The site posed a problem of mixed chemistry: a binder had to accommodate a helical surface crowded with aspartate and glutamate, interrupted by nonpolar patches and adjoined by an acidic tail. The target was a NIF system FeS cluster assembly NifU N-terminal domain-containing protein from unclassified Chloroflexota, possibly a single domain of it.

Target sequence: MPGETVRDDLEMEYVLELAAAFDKQMRGHVVQNPDITFEDSNPLCGDKFKVSLKLNEDGEIEDVGFTGRGCAISRASAMVLIDEIQGHSYKDVDEVTRDMLIDELGIEINSAVRLKCAGLALRTVKTGLQKSGYKVTNAEEEDWAETD

The starting design was a 93-residue minibinder: RRRRRRSRAERRRRANRRFARGSAKRAEEFVRVQRRAARRMGISPELRAEFERRAERIVAAVRRNPEGYPAPRMRSELIDLFLEYLRINAALQ

Structure prediction before any mutation:
């Protein structure tokens, strides 16, 4: 019993640590001459992110910036996403799903609000890429494999 | 062609390969969380130091083989280690 409570507390504190890292990294961060700028929101809780991406000629993401407001889960998920896409092809974004981000956060997501929070940064980046003409799939919460 | 929804285990394996390059950074972040918790929970300085030495060995293992150390495994090992030291500390009271 006490061990289970400590486990839950450590897992939540980890999400808070990631959210704080996001805040530190994004504070005052300005993406120069972005190729993508897009704003998206979670109407259930009022979270809102504006993403800016700078790509090089090979399609690698040279810089990522977020501004706006997010709950701890939204900011933590954004931090994980940034760590995995910066410096790499925009196509790497296409391989990321909301379920993968949730697994990286390590907490149980048991409400529609928290599910939307966990996916906001990914949806913002993917939609921003799509609207700027880059071929990526829709932000889906699930992963599919072909059979046969 | 047909498709099926991937299992949680399959999704975890795909995520592990995708997220491997950040694994050591995330392990370090988790140990930082645990260091703060150990102080807050009153684990003795000697036991905190020993916990930190062993936790750093896990972080080093993640650095050497990030693809072999998915986040749930990394967290589970670090949490189990923390709980071991919490138990030892309580027994010495």
């Amino acid at each position: 019993m006490p061990g289970e409570t400590v486990r839950d507390d450590l897992e939540m504190e980890y999400v808070l640590e990631l959210a704080a890292a996001f805040d530190k990294q994004m504070r005052g961060h300005v993406v120069q001459n972005p190729d993508i700028t897009f704003e998206d929101s979670n109407p259930l809780c009022g979270d809102k992110f504006k993403v800016s991406l700078k790509l090089n000629e090979d399609g690698e993401i040279e810089d990522v910036g977020f501004t706006g407001r997010g709950c701890a889960i939204s900011r933590a998920s954004a931090m994980v996403l940034i760590d995995e896409i910066q410096g790499h092809s925009y196509k790497d974004v296409d391989e990321v799903t909301r379920d993968m981000l949730i697994d990286e956060l390590g907490i149980e997501i048991n409400s529609a609000v928290r599910l939307k929070c966990a996916g906001l940064a990914l949806r913002t980046v993917k939609t921003g890429l799509q609207k700027s003409g880059y071929k990526v799939t829709n932000a889906e919460e699930e992963d599919w494999a072909e059979t046969d | 062609r047909r498709r099926r929804r991937r299992s949680r285990a399959e999704r975890r394996r795909r995520a592990n390969r995708r997220f491997a390059r950040g694994s050591a950074k995330r392990a370090e972040e988790f140990v930082r969380v645990q260091r703060r918790a150990a102080r807050r929970m009153g684990i003795s300085p000697e036991l905190r130091a020993e916990f930190e030495r062993r936790a750093e060995r896990i972080v080093a293992a993640v650095r050497r083989n990030p693809e072999g150390y998915p986040a749930p495994r990394m967290r589970s090992e670090l949490i189990d280690l923390f709980l071991e030291y919490l138990r030892i500390n309580a027994a010495l009271q």

All structures and binding effects here were inferred by computation, not observed. Each variant was compared with its parent, the best design up to that point.

## Variant 1: R75E

Arg75, in the binder's third helix, lay against target Tyr14 and hydrogen-bonded to the backbone of target Asp103 and Glu104. Predicted affinity fell sharply with glutamate, and the parent was kept. The variant could not be placed reliably, so its contacts were unknown. A carboxylate cannot donate hydrogen bonds to backbone carbonyls, and it was probably also repelled by the nearby acids.

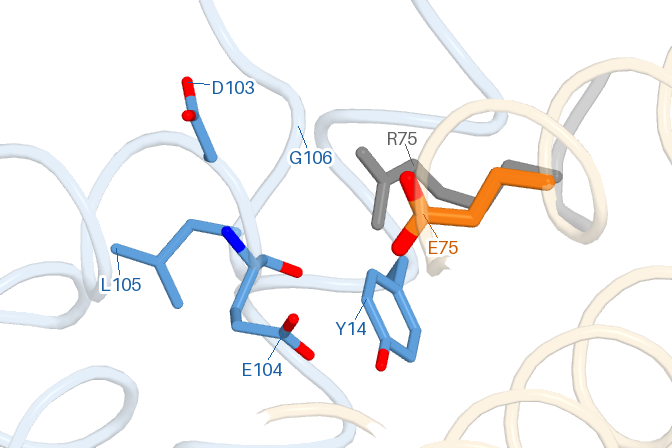
R75E laid onto the parent's pose, with the old side chain gray, the new one orange, and target residues, including Tyr14, Asp103 and Glu104, blue. These views use one predicted model apiece and draw its polar contacts as dashes; some don't hold up in repeat predictions, and the text doesn't count them.

## Variant 2: R1Q

Arg1, at the tip of the binder's N-terminal loop, formed a salt bridge with target Glu146. The glutamine variant scored level with the parent and was not retained. Gln1 found no lasting partner and neighboring loop contacts disappeared, while binder Arg12 paired with target Asp103. Either the loop contacts were worth little or the new pair offset them.

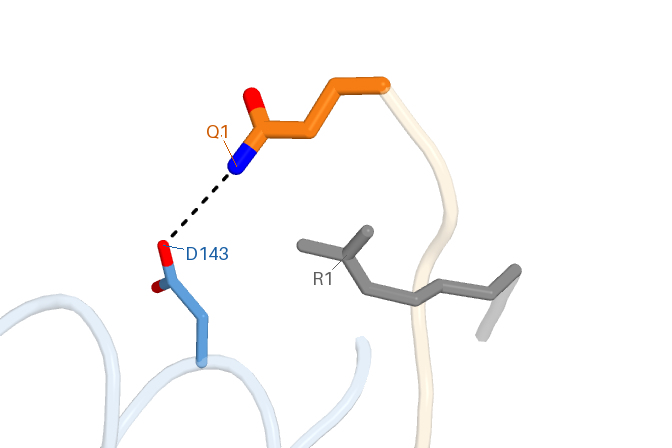
R1Q near target Asp143, with the parent laid onto the new pose.

## Variant 3: R11F

Arg11, in the binder's first helix, paired with target Asp99 and touched Asp143. Phenylalanine was predicted to boost binding, and this variant became the parent. Its ring nestled among target Asp99, Met100, Asp103 and Trp144, where burial against methionine and tryptophan plausibly outweighed the lost salt bridge. Changes elsewhere may have helped: binder Arg26 reached target Val80 and Asp83, and binder Pro72 met target Asp103, although the binder's N-terminal tip let go.

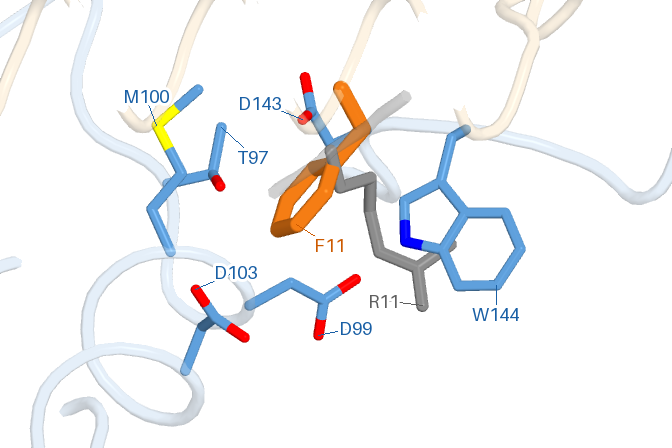
R11F among target Asp99, Met100, Asp103, Asp143 and Trp144.

## Variant 4: E29H

Glu29, in the binder's first helix, only grazed target Tyr14, Glu17, Leu18 and Ala21. Histidine came out ahead in the prediction and was carried forward with R11F. His29 hydrogen-bonded to target Glu17 and rested against it and Leu18, while binder Arg26 settled against target Glu104. The gain likely came from removing a negative charge beside Glu17 and filling the space with a ring.

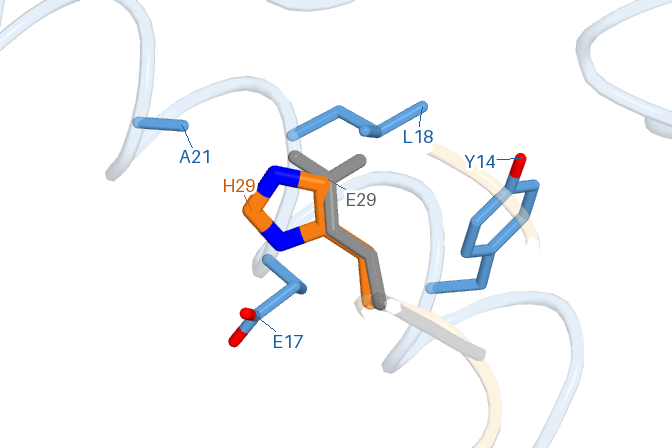
E29H beside target Tyr14, Glu17, Leu18 and Ala21.

## Variant 5: I79Y

Ile79, in the binder's third helix, sat against target Arg7 and Glu11. Tyrosine was disfavored by the calculation and dropped. It contacted target Val6, Arg7 and Leu10 and hydrogen-bonded to the Gly3 backbone, but no longer reached Glu11. Among other shifts, binder Asp80 lost its salt bridge to target Arg7, suggesting that the larger ring disturbed the local fit.

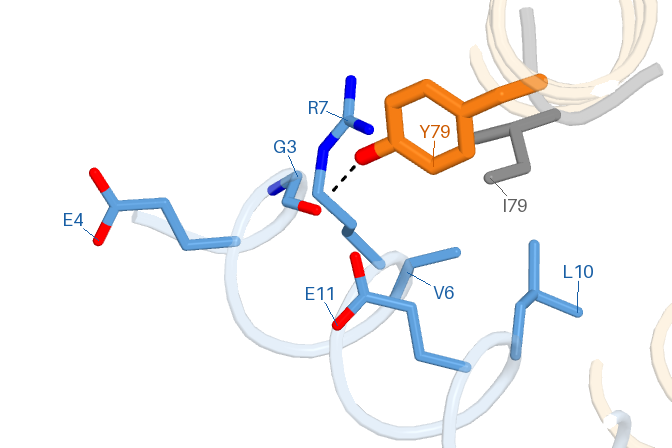
I79Y with target Gly3, Val6, Arg7, Leu10 and Glu11.

## Variant 6: R5W

In the parent, binder loop residue Arg5 leaned on target Thr147. Tryptophan left predicted affinity essentially unchanged, so arginine stayed. Trp5 lay against target Thr97 and Met100, while binder Phe11 lost touch with target Trp144. One nonpolar contact may simply have been traded for another.

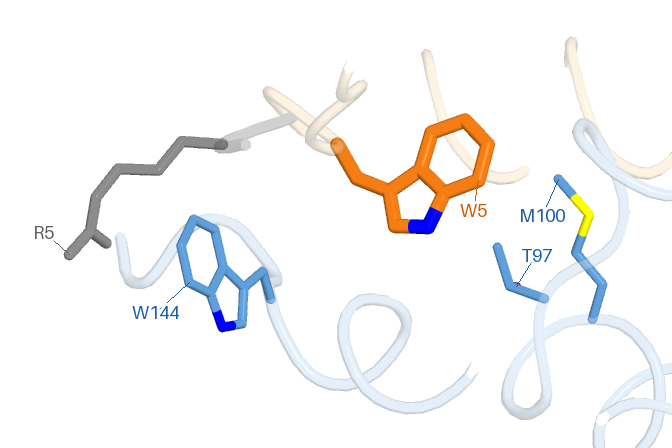
R5W with target Thr97, Met100 and Trp144, the parent laid onto the new pose.

## Variant 7: R75E

This substitution was repeated on the parent carrying Phe11 and His29, where binder Arg75 still met target Tyr14 and the backbone of Asp103 and Glu104. It scored far below the parent and was discarded. This time a pose emerged, with Glu75 merely brushing target Tyr14, Glu104, Leu105 and Gly106. Lost hydrogen bonds and charge repulsion again offered the likeliest explanation.

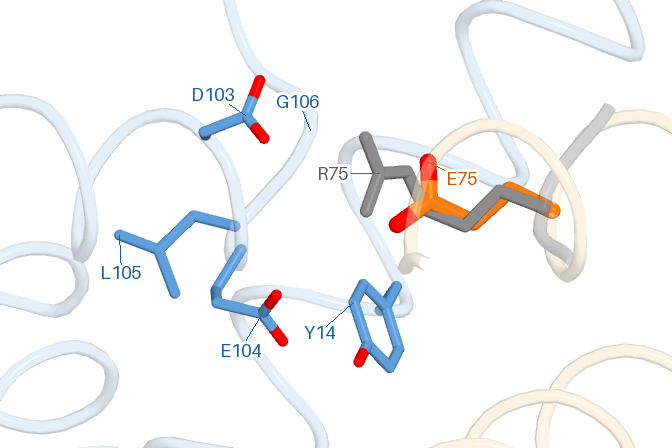
R75E beside target Tyr14 and Asp103 through Gly106.

## Variant 8: Q34I

Gln34, in the binder's first helix, made only glancing contact with target Leu10. The calculation had no clear preference for isoleucine, and the parent stood. Ile34 fitted against Leu10, binder Val33 reached target Tyr14, and binder Arg40 paired with target Glu13. The contacts did not explain why these additions brought no benefit.

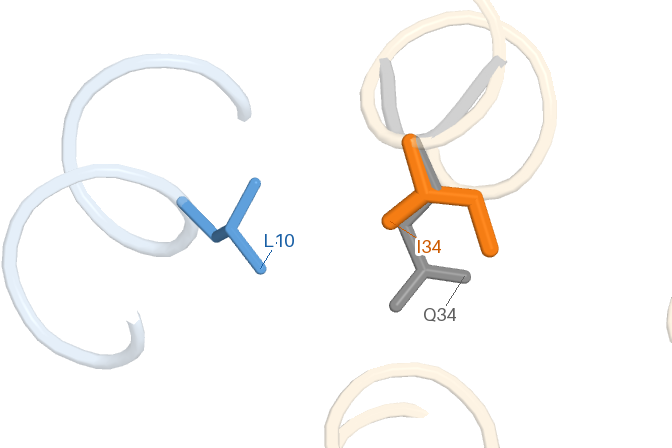
Q34I next to target Leu10.

## Variant 9: F19L

Phe19, in the binder's first helix, covered target Val80, Glu84, Met100, Leu101 and Glu104. Leucine came out about even in the prediction and was not adopted. It gave up target Val80 and Leu101, kept the others and added Val96, while binder Phe11 and Arg18 shed some contacts. This patch apparently accepted a smaller nonpolar group in place of the ring.

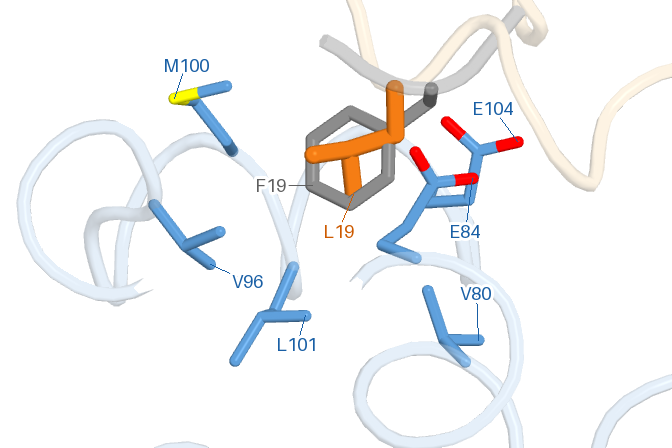
F19L amid target Val80, Glu84, Val96, Met100, Leu101 and Glu104.

## Variant 10: H29F

Binder His29 hydrogen-bonded to target Glu17 and touched Leu18. Phenylalanine scored about the same, and histidine remained. Phe29 spread across target Tyr14, Glu17, Leu18 and Ala21 without the hydrogen bond. Broader contact may have replaced that bond, or the main benefit of either ring may have been the absence of glutamate's charge.

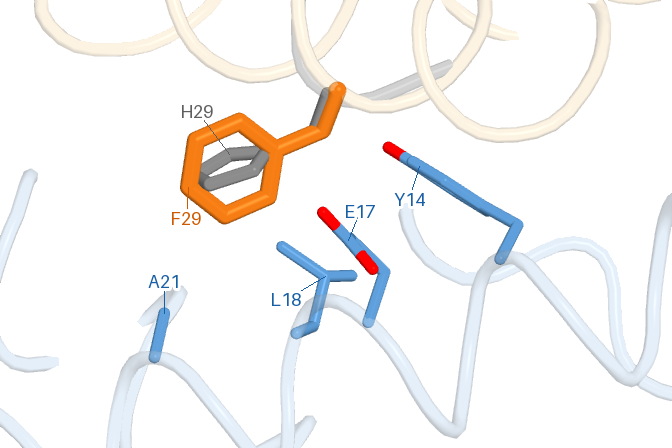
H29F with target Tyr14, Glu17, Leu18 and Ala21.

## Variant 11: R4F

Arg4, in the binder's N-terminal loop, by now scarcely reached target Ala145. Predicted affinity held steady with phenylalanine, which was not kept. Phe4 only skimmed target Asp143 and Trp144, so it probably buried too little surface to matter.

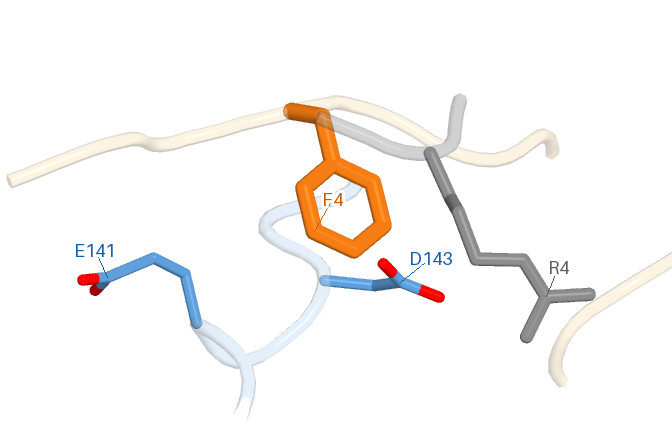
R4F near target Glu141 and Asp143, with the parent laid onto the new pose.

## Variant 12: R36H

Arg36, in the binder's first helix, formed a salt bridge with target Glu17. Histidine made no appreciable difference to modelled binding, and the parent was retained. His36 had no persistent target contact. The bridge may have been redundant because binder His29 and Arg32 also engaged Glu17.

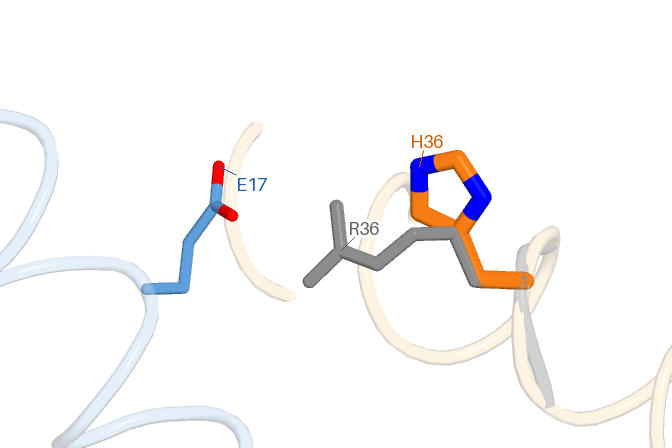
R36H near target Glu17.

## Variant 13: F30L

Phe30, in the binder's first helix, rested on target Tyr14. The leucine variant roughly matched the parent in the calculation and was set aside. Leu30 preserved the Tyr14 contact, suggesting that an aliphatic side chain sufficed. Elsewhere, binder Arg40 paired with target Glu13 and binder Ile79 slipped off target Glu11.

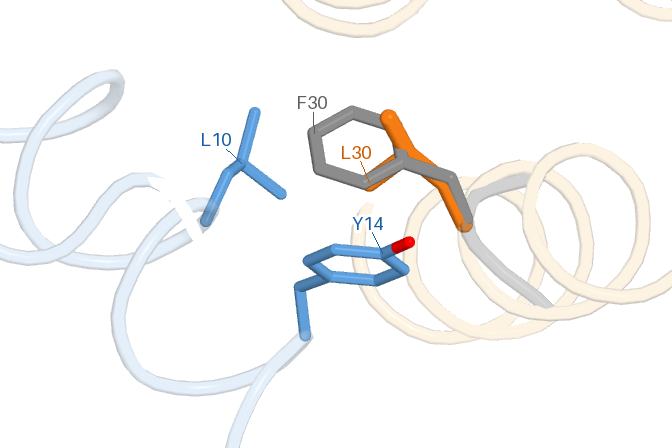
F30L beside target Leu10 and Tyr14.

## Variant 14: R26K

Arg26, in the binder's first helix, lay along target Val80 and Glu104 and formed salt bridges with Asp83, Glu84 and Glu104. Lysine was predicted to diminish binding and was rejected. Lys26 held only Glu104, and the backbone of binder Gly22 lost its hydrogen bond to target Glu84. Since the charge was unchanged, the likely cause was geometry: arginine's broad guanidinium can span carboxylates that lysine's compact amine cannot reach together.

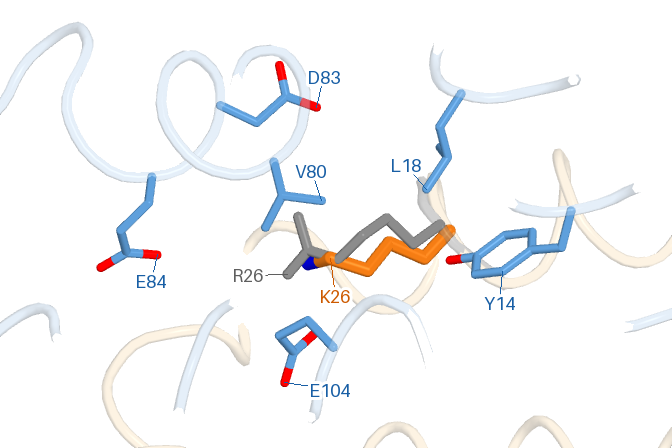
R26K with target Val80, Asp83, Glu84 and Glu104.

## Variant 15: P72Q

Pro72, in the binder's third helix, touched target Asp103. Glutamine scored on a par with the parent and was not carried forward. Gln72 made no stable contact, and binder Phe11 parted from target Trp144, so neither lost contact appeared essential.

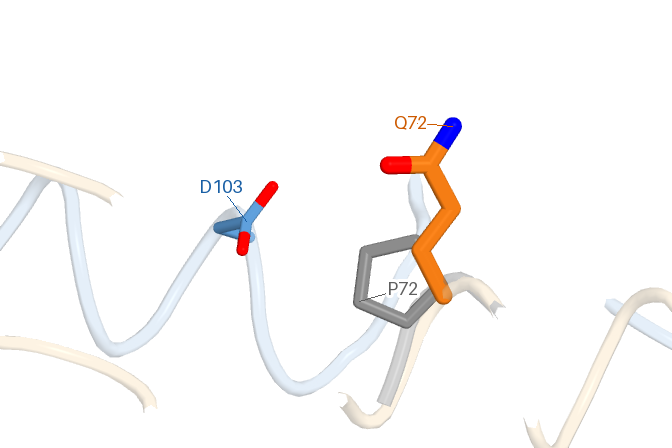
P72Q near target Asp103.

## The resulting design

The best design overall was R11F+E29H, which came out ahead of the start in the prediction and had a confidently modelled interface.

Final sequence: RRRRRRSRAEFRRRANRRFARGSAKRAEHFVRVQRRAARRMGISPELRAEFERRAERIVAAVRRNPEGYPAPRMRSELIDLFLEYLRINAALQ

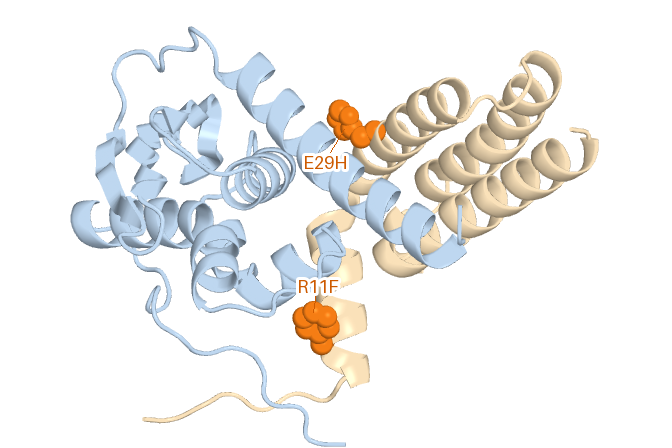
The whole final complex, with the target pale blue, the binder pale orange, and the side chains changed by R11F+E29H as orange spheres.

## What the target wanted

The predictions favored arginine where its shape served as well as its charge. Binder Arg26 spanned target Asp83, Glu84 and Glu104, and binder Arg75 joined target Tyr14 to the backbone of Asp103 and Glu104. Binder Arg18, Arg21, Lys25 and Arg32 also paired with target acids, but were never varied.

Between the charges, the calculation favored phenylalanine at binder position 11, against target Met100, and histidine or phenylalanine at position 29, beside target Glu17 and Leu18. Binder positions 19 and 30 accepted either phenylalanine or leucine, while position 79 fared better with isoleucine than tyrosine. Binder Phe82, Leu83 and Leu86 covered target Val6, though their contribution went untested.

The choices to avoid, according to the predictions, were glutamate at binder position 75 above all, along with glutamate at 29, lysine at 26 and a bulky tyrosine at 79. The substitutions tried in the binder's N-terminal loop and at positions 34, 36 and 72 left predicted affinity about the same, even when they made or broke contacts.